A nanobody against a putative N-acetyl-LL-diaminopimelate aminotransferase

The starting design is a 118-residue nanobody that sits against helices of its target, a putative bacterial N-acetyl-LL-diaminopimelate aminotransferase. All structures and binding effects here are computed, and would need experiments to confirm them.

Target sequence: MHQMMAAFKQRRDMFVAGLNEIPGISCRMPRGAFYAFANIRGTGMDSRACADFFLEQAGVACLSGASFGAAGEGFIRFSYANSLENLQEALERIRTALQKR

Starting design: QVQLVESGGGLVQAGGSLRLSCAASRSVPNLRIKGWYRQAPGKQRELVADIYTPTFILYADSVKGRFTIARDNAKNTAYLQMNSLKPEDTAVYYCNAKIFGRETLSLWGQGTQVTVSS

Modelled complex:
């Protein structure tokens, strides 16, 4: 239990830092486990288009914030329940896809 | 062909300092230097430091506070500053990088020897 909670904190901290390094994306530190809610308004896409773009062009599955209602628009939910290596891969793929846009 | 070139190793007295460097032999798109591992004789290769983002670096507990990574992204070069060296730090130090793309590739340097005498 102790090591598992430390590992999720590590993954969260790394992933949030990485999202904030991508132009057009910002992310607050989540209070709960497993999910980060990225503000993607800076990309110029709405959340459903952005989710489709990340899946199709970056190979990263995520959930449009609009799925939670109108208040969720402008956000993407990402799971960080993954290895640090896979999270780094996802971040690099998102960055590259947005640069090519 | 791209290679990782390590330098800065050598023999040093306990309490001394060394600075390792790792550079790609040429510019390669999407190449990211990941950090360093080390291997002492008869032991498994172990993590020393791992770079995940420009601001998120993991250090092994055994080196925290003594070793620091610095990066020069314009030169695609990373540096490992090793202070307060101990005989237990004696090992071959290997630089690691990844090339992110359709298939992510891992690269390793040839290694540089660090020997810390008591």
């Amino acid at each position: 239990m102790h090591q598992m909670m430390a590992a999720f904190k590590q993954r969260r901290d790394m992933f949030v830092a990485g999202l904030n390094e991508i132009p057009g994306i910002s992310c607050r530190m989540p209070r709960g486990a497993f999910y980060a809610f990225a503000n993607i308004r800076g990309t110029g896409m709405d959340s459903r288009a952005c989710a489709d773009f990340f899946l199709e062009q970056a190979g990263v599955a995520c959930l449009s914030g609009a799925s939670f209602g109108a208040a969720g628009e402008g956000f993407i939910r990402f799971s960080y329940a993954n290895s640090l290596e896979n999270l780094q891969e996802a971040l690099e793929r998102i960055r590259t896809a947005l640069q090519k846009r | 062909q791209v290679q990782l070139v390590e330098s800065g190793g050598g023999l040093v007295q306990a309490g001394g300092s060394l600075r390792l460097s790792c550079a790609a032999s040429r510019s390669v798109p999407n190449l990211r230097i990941k950090g360093w591992y080390r291997q002492a004789p008869g032991k498994q290769r172990e993590l020393v430091a791992d770079i995940y983002t420009p601001t998120f670096i993991l250090y092994a507990d055994s080196v925290k506070g003594r070793f620091t990574i610095a990066r020069d992204n314009a030169k695609n070069t990373a540096y490992l500053q090793m202070n307060s060296l101990k005989p237990e730090d004696t090992a071959v130090y290997y630089c690691n990088a990844k090339i992110f793309g359709r298939e992510t590739l891992s690269l390793w340097g040839q290694g540089t020897q660090v020997t810390v005498s008591s």

Numbering is sequential along each chain, without an antibody scheme. In the binder's CDR2 loop, Tyr52 lies against target Met14, Leu84 and Gln88, Thr53 against Met14 and Gly18, Pro54 against Glu21, Phe56 against Gln10, Asp13 and Met14, and Leu58 against Gln10. In CDR1, Arg32 forms a salt bridge with target Glu92, and Lys34 a hydrogen bond with target Gln88. In CDR3, Lys98 pairs with target Glu85, Phe100 covers target Gln88, Glu89 and Glu92, and Thr104 hydrogen-bonds to Glu89.

Does p.Tyr52Phe + p.Phe100Trp reduce how well the binder holds the target? No, the predicted hold is about the same, and the starting design stays. Both new rings keep the old contacts, and Phe52 adds target Glu85, while binder Arg32 stops packing against target Glu92. This trial alone cannot distinguish two neutral substitutions from two that cancel.

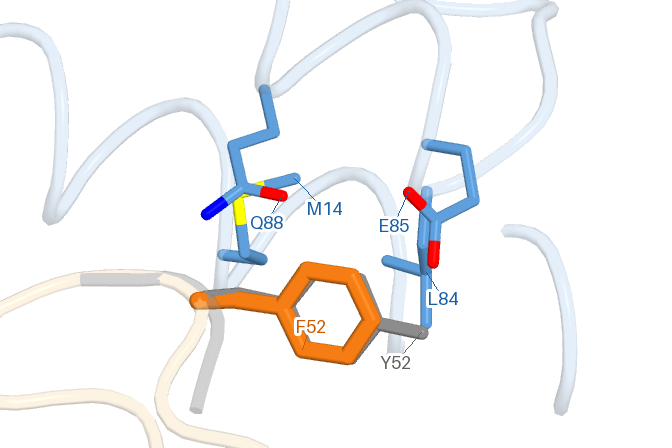
The p.Tyr52Phe substitution, with the old side chain gray, the new one orange, and target Met14, Leu84, Glu85 and Gln88 blue. Each close-up shows one of several predicted models, with close polar atoms joined by dashes; the text follows the consensus of the predictions, so the two can differ.

Does p.Phe56Arg bring stronger binding than the best design so far? No, predicted binding weakens greatly. Phenylalanine rests on target Gln10, Asp13 and Met14, whereas the variant cannot be placed reliably. Arginine might seem a partner for Asp13, but this patch probably needs a large, uncharged ring.

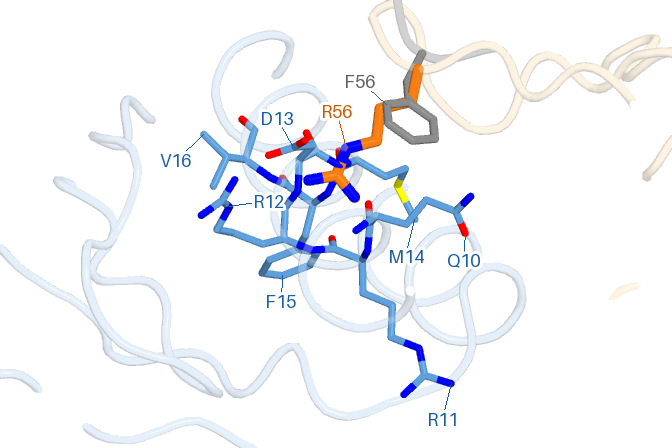
The p.Phe56Arg variant overlaid on the earlier pose, near target Gln10, Asp13 and Met14.

Is p.Phe56Tyr a substitution I'd regret ordering? Not really; predicted binding is essentially unchanged, and Phe56 stays. Tyrosine keeps contact with target Asp13 and Met14 but loses Gln10, suggesting that the ring does the work and the hydroxyl adds little.

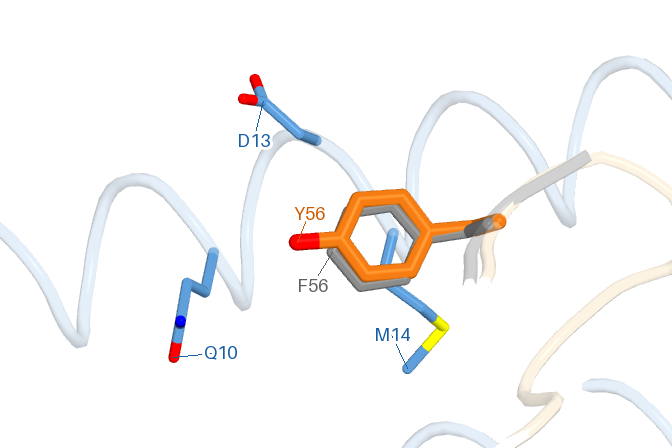
The p.Phe56Tyr substitution beside target Gln10, Asp13 and Met14.

True or false: would p.Thr53Asp + p.Pro54Asn outperform the best design so far? False, it is predicted to bind far worse. The original pair touches target Met14, Gly18 and Glu21, but the variant has no dependable pose. Aspartate may be repelled by Glu21, or losing proline may loosen the loop; the effects cannot be separated.

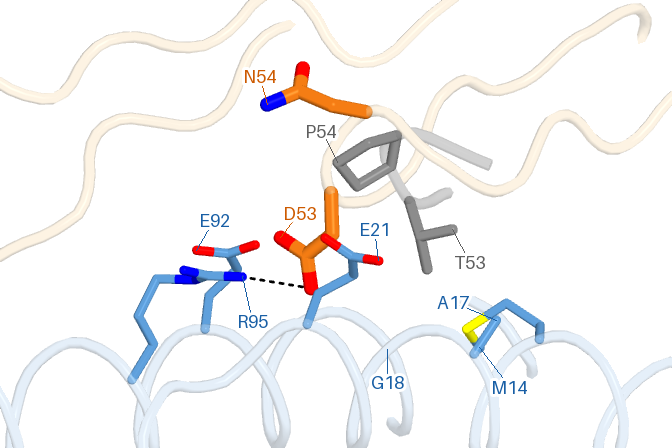
The p.Thr53Asp + p.Pro54Asn substitutions near target Met14, Ala17, Gly18 and Glu21.

Is p.Thr53Lys better, worse or the same for binding? Far worse, by prediction, with no trustworthy placement on the target. Threonine fits against target Met14 and Gly18, where glycine allows a close approach to the helix. A long, charged side chain probably lacks room there.

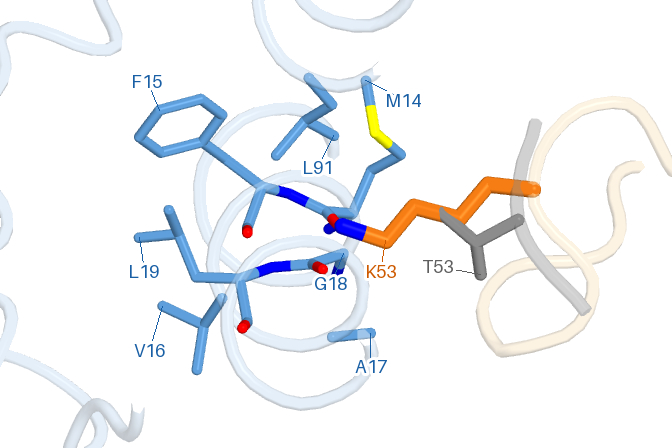
The p.Thr53Lys variant overlaid on the earlier pose, near target Met14, Gly18 and Leu91.

May I ask whether p.Lys34Arg loosens the binder's hold? Yes, the modelled hold is reduced. Arginine retains the hydrogen bond to target Gln88, packs against it, and adds a salt bridge to target Glu85, while binder Thr55 gains contact with target Glu21. These added contacts do not explain the decline.

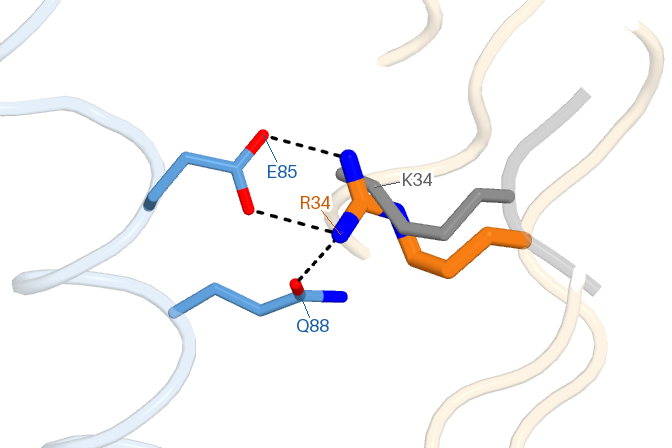
The p.Lys34Arg substitution beside target Glu85 and Gln88.

Does p.Phe100Arg strengthen binding? No, computed binding weakens. Arginine makes salt bridges with target Glu89 and Glu92, and binder Thr53 gains a hydrogen bond to target Glu21. However, the ring's packing against target Gln88 and Glu89 disappears, and the new charge lies near target Arg93. Binder Lys98 and Thr104 also lose their links to target Glu85 and Glu89. The costs apparently outweigh the gains.

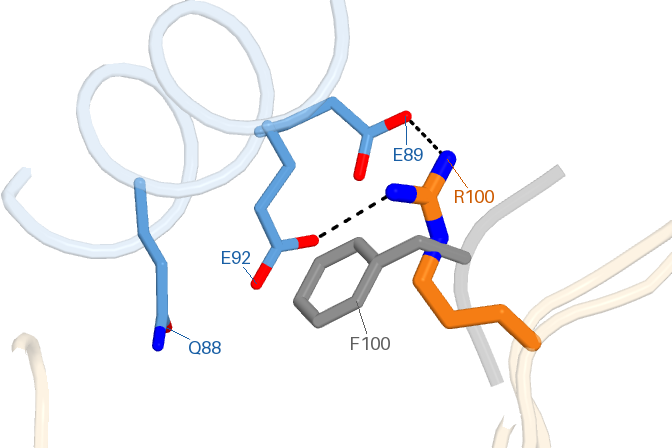
The p.Phe100Arg substitution beside target Gln88, Glu89 and Glu92.

Would I regret ordering p.Leu58Thr? Probably; predicted binding gets worse. Leucine leans on target Gln10, which the shorter threonine scarcely reaches. Binder Thr53 and Thr55 gain hydrogen bonds to target Glu21, but these seem not to repay the loss of nonpolar bulk.

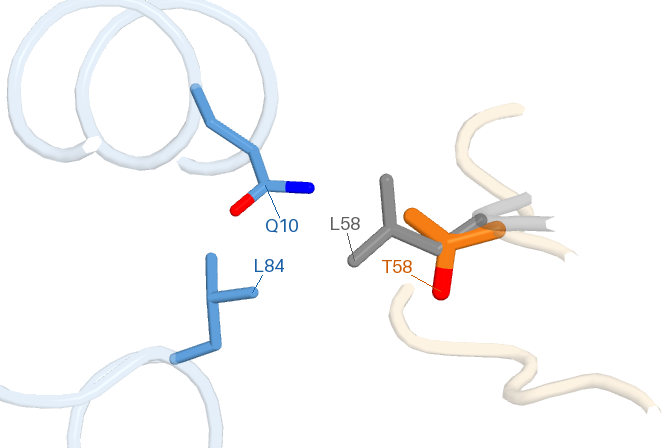
The p.Leu58Thr substitution beside target Gln10 and Leu84.

True or false: would p.Tyr52Phe alone outperform the best design so far? True, it is predicted to bind better, and is carried forward. The ring keeps target Met14, Leu84 and Gln88 and adds Glu85, and the backbone hydrogen bond to Gln88 remains. Binder Gly101 gains a backbone hydrogen bond to target Arg93, while binder Lys98 loses its salt bridge. Removing the hydroxyl may spare the cost of burying a polar group. By comparison, p.Phe100Trp appears to cancel this benefit in the first trial.

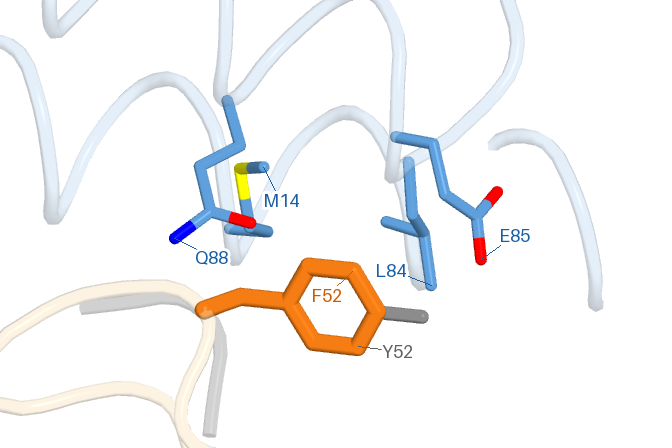
The p.Tyr52Phe substitution among target Met14, Leu84, Glu85 and Gln88.

Is p.Phe52Val better, worse or the same as the best design so far? Far worse in predicted binding, and its pose is uncertain. A short, branched side chain probably cannot span target Met14, Leu84, Glu85 and Gln88 as the ring does.

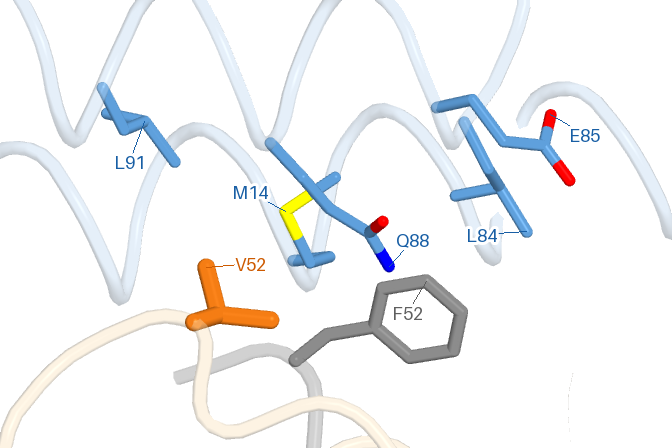
The p.Phe52Val substitution near target Met14, Leu84, Glu85, Gln88 and Leu91.

Does p.Pro54Asn + p.Phe56His reduce the binder's hold? Yes, the predicted hold falls sharply, leaving no reliable pose. The smaller, more polar histidine may cover target Gln10, Asp13 and Met14 poorly, but losing the proline beside target Glu21 could also be responsible.

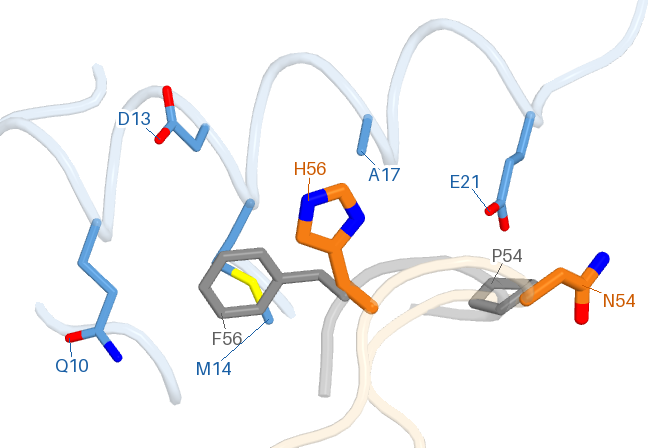
The p.Pro54Asn + p.Phe56His substitutions near target Gln10, Asp13, Met14 and Glu21.

Does p.Pro54Arg + p.Thr55Asn bring stronger binding? Yes, stronger binding is predicted, and both are kept. Beforehand, Pro54 rests on target Glu21 and Thr55 only grazes target Ala17 and Glu21. Now both positions make backbone hydrogen bonds to Glu21, and binder Asn55 and Thr53 add further hydrogen bonds to it. Binder Lys34 gains packing against target Gln88, while binder Gly101 loses its bond. The loop seems to cradle the Glu21 carboxylate better, though neither substitution can be credited alone.

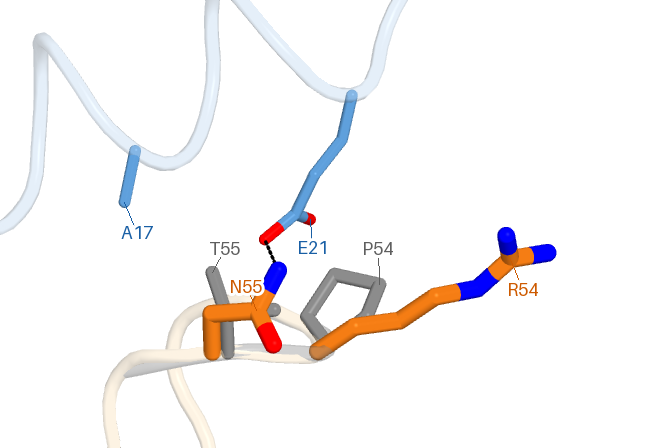
The p.Pro54Arg + p.Thr55Asn substitutions beside target Ala17 and Glu21.

Is p.Phe56Trp an order I'd regret? No, it improves predicted binding and is carried forward. Tryptophan keeps phenylalanine's contacts with target Gln10, Asp13 and Met14 and also reaches Leu84. The broader ring plausibly buries more nonpolar surface across the two helices.

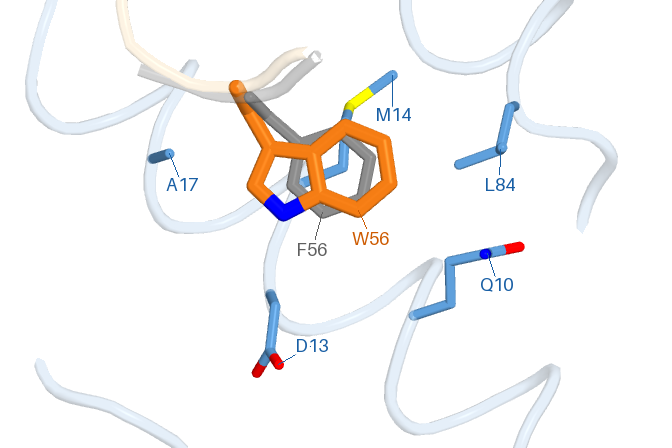
The p.Phe56Trp substitution among target Gln10, Asp13, Met14, Ala17 and Leu84.

True or false: would p.Phe52Leu outperform the best design so far? False, it is expected to bind worse. Leucine retains target Met14, Leu84 and Gln88 but loses Glu85. Binder Trp56 trades target Leu84 for Ala17, and binder Ile51 gains a backbone hydrogen bond to target Gln88. Leucine seems to fill the ring's space only partly.

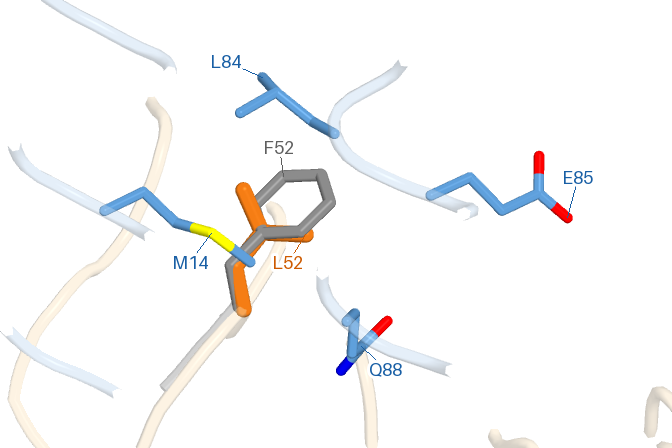
The p.Phe52Leu substitution among target Met14, Leu84, Glu85 and Gln88.

Can you tell me whether p.Phe52Asn is better, worse or the same? Far worse in computed binding, with no convincing placement. A small polar amide is probably a poor replacement for a ring lying against target Met14 and Leu84.

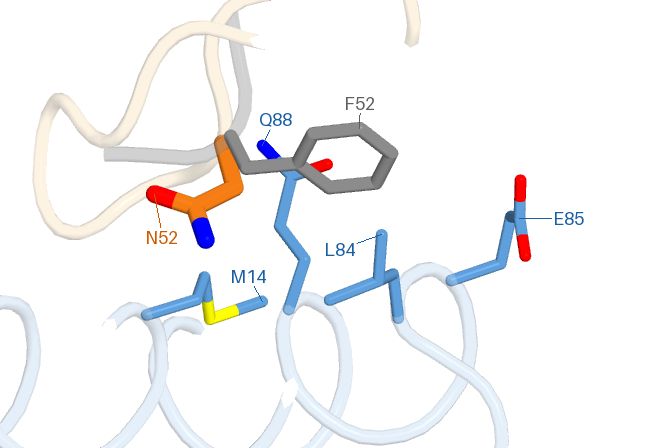
The p.Phe52Asn variant overlaid on the earlier pose, with target Met14, Leu84, Glu85 and Gln88.

Does p.Thr104Leu weaken the binder's hold? Yes, the predicted hold is reduced. Threonine hydrogen-bonds to target Glu89, whereas leucine has no hydroxyl and makes no lasting target contact. That loss likely dominates, even though binder Asp50 is no longer close to the like charge of target Glu85.

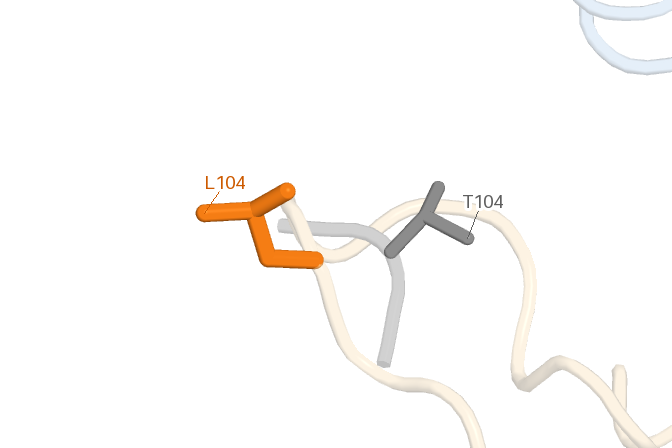
The p.Thr104Leu substitution, with the old binder overlaid on the new pose and no target residue near enough to draw.

Does p.Thr53Arg + p.Leu58Asp bring stronger binding? No, predicted binding weakens greatly, and no credible pose emerges. Thr53 fits against target Met14 and Gly18 and bonds to Glu21, while Leu58 now only brushes target Gln10 and Leu84. Arginine may crowd the helix, as suggested for lysine, but aspartate's share of the loss is unknown.

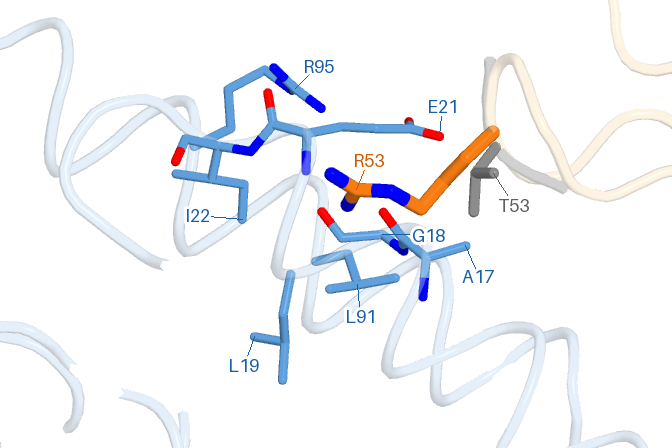
The p.Thr53Arg substitution overlaid on the earlier pose, near target Gly18, Glu21, Leu91 and Arg95.

The best design overall carries p.Tyr52Phe + p.Pro54Arg + p.Thr55Asn + p.Phe56Trp. It is predicted to bind far better than the starting design, with a confidently modelled interface.

Final design: QVQLVESGGGLVQAGGSLRLSCAASRSVPNLRIKGWYRQAPGKQRELVADIFTRNWILYADSVKGRFTIARDNAKNTAYLQMNSLKPEDTAVYYCNAKIFGRETLSLWGQGTQVTVSS

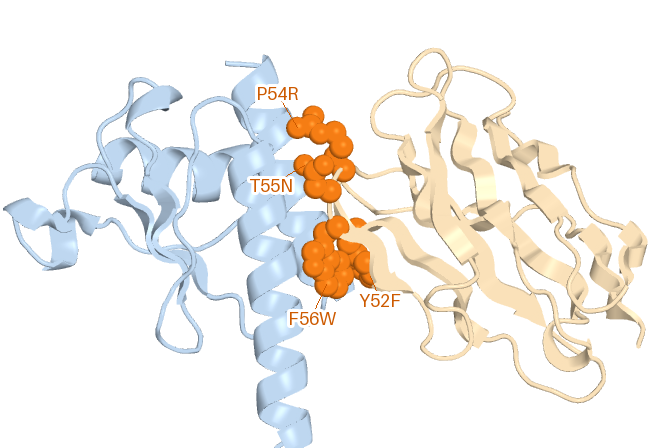
The whole final complex, with the target pale blue, the binder pale orange, and side chains that differ from the start as orange spheres.

The predictions favor an interface centered on the binder's CDR2. They prefer phenylalanine at 52 and tryptophan at 56, both against target Met14 and Leu84, and a small threonine at 53 against target Gly18. Arg54 and Asn55 together supply hydrogen bonds to target Glu21. Around this core, they favor keeping binder Lys34 for target Gln88, Phe100 across target Gln88, Glu89 and Glu92, Thr104 for Glu89, and leucine at binder position 58.

They disfavor smaller or polar side chains at binder position 52, arginine at 34, 56 or 100, and leucine at 104. Every variant with a charge at 53 or asparagine at 54 also fares far worse, although among these only Lys53 is tried alone. Despite the site's many acidic residues, predicted binding benefits more from fitted aromatic rings and hydrogen bonds than from added salt bridges.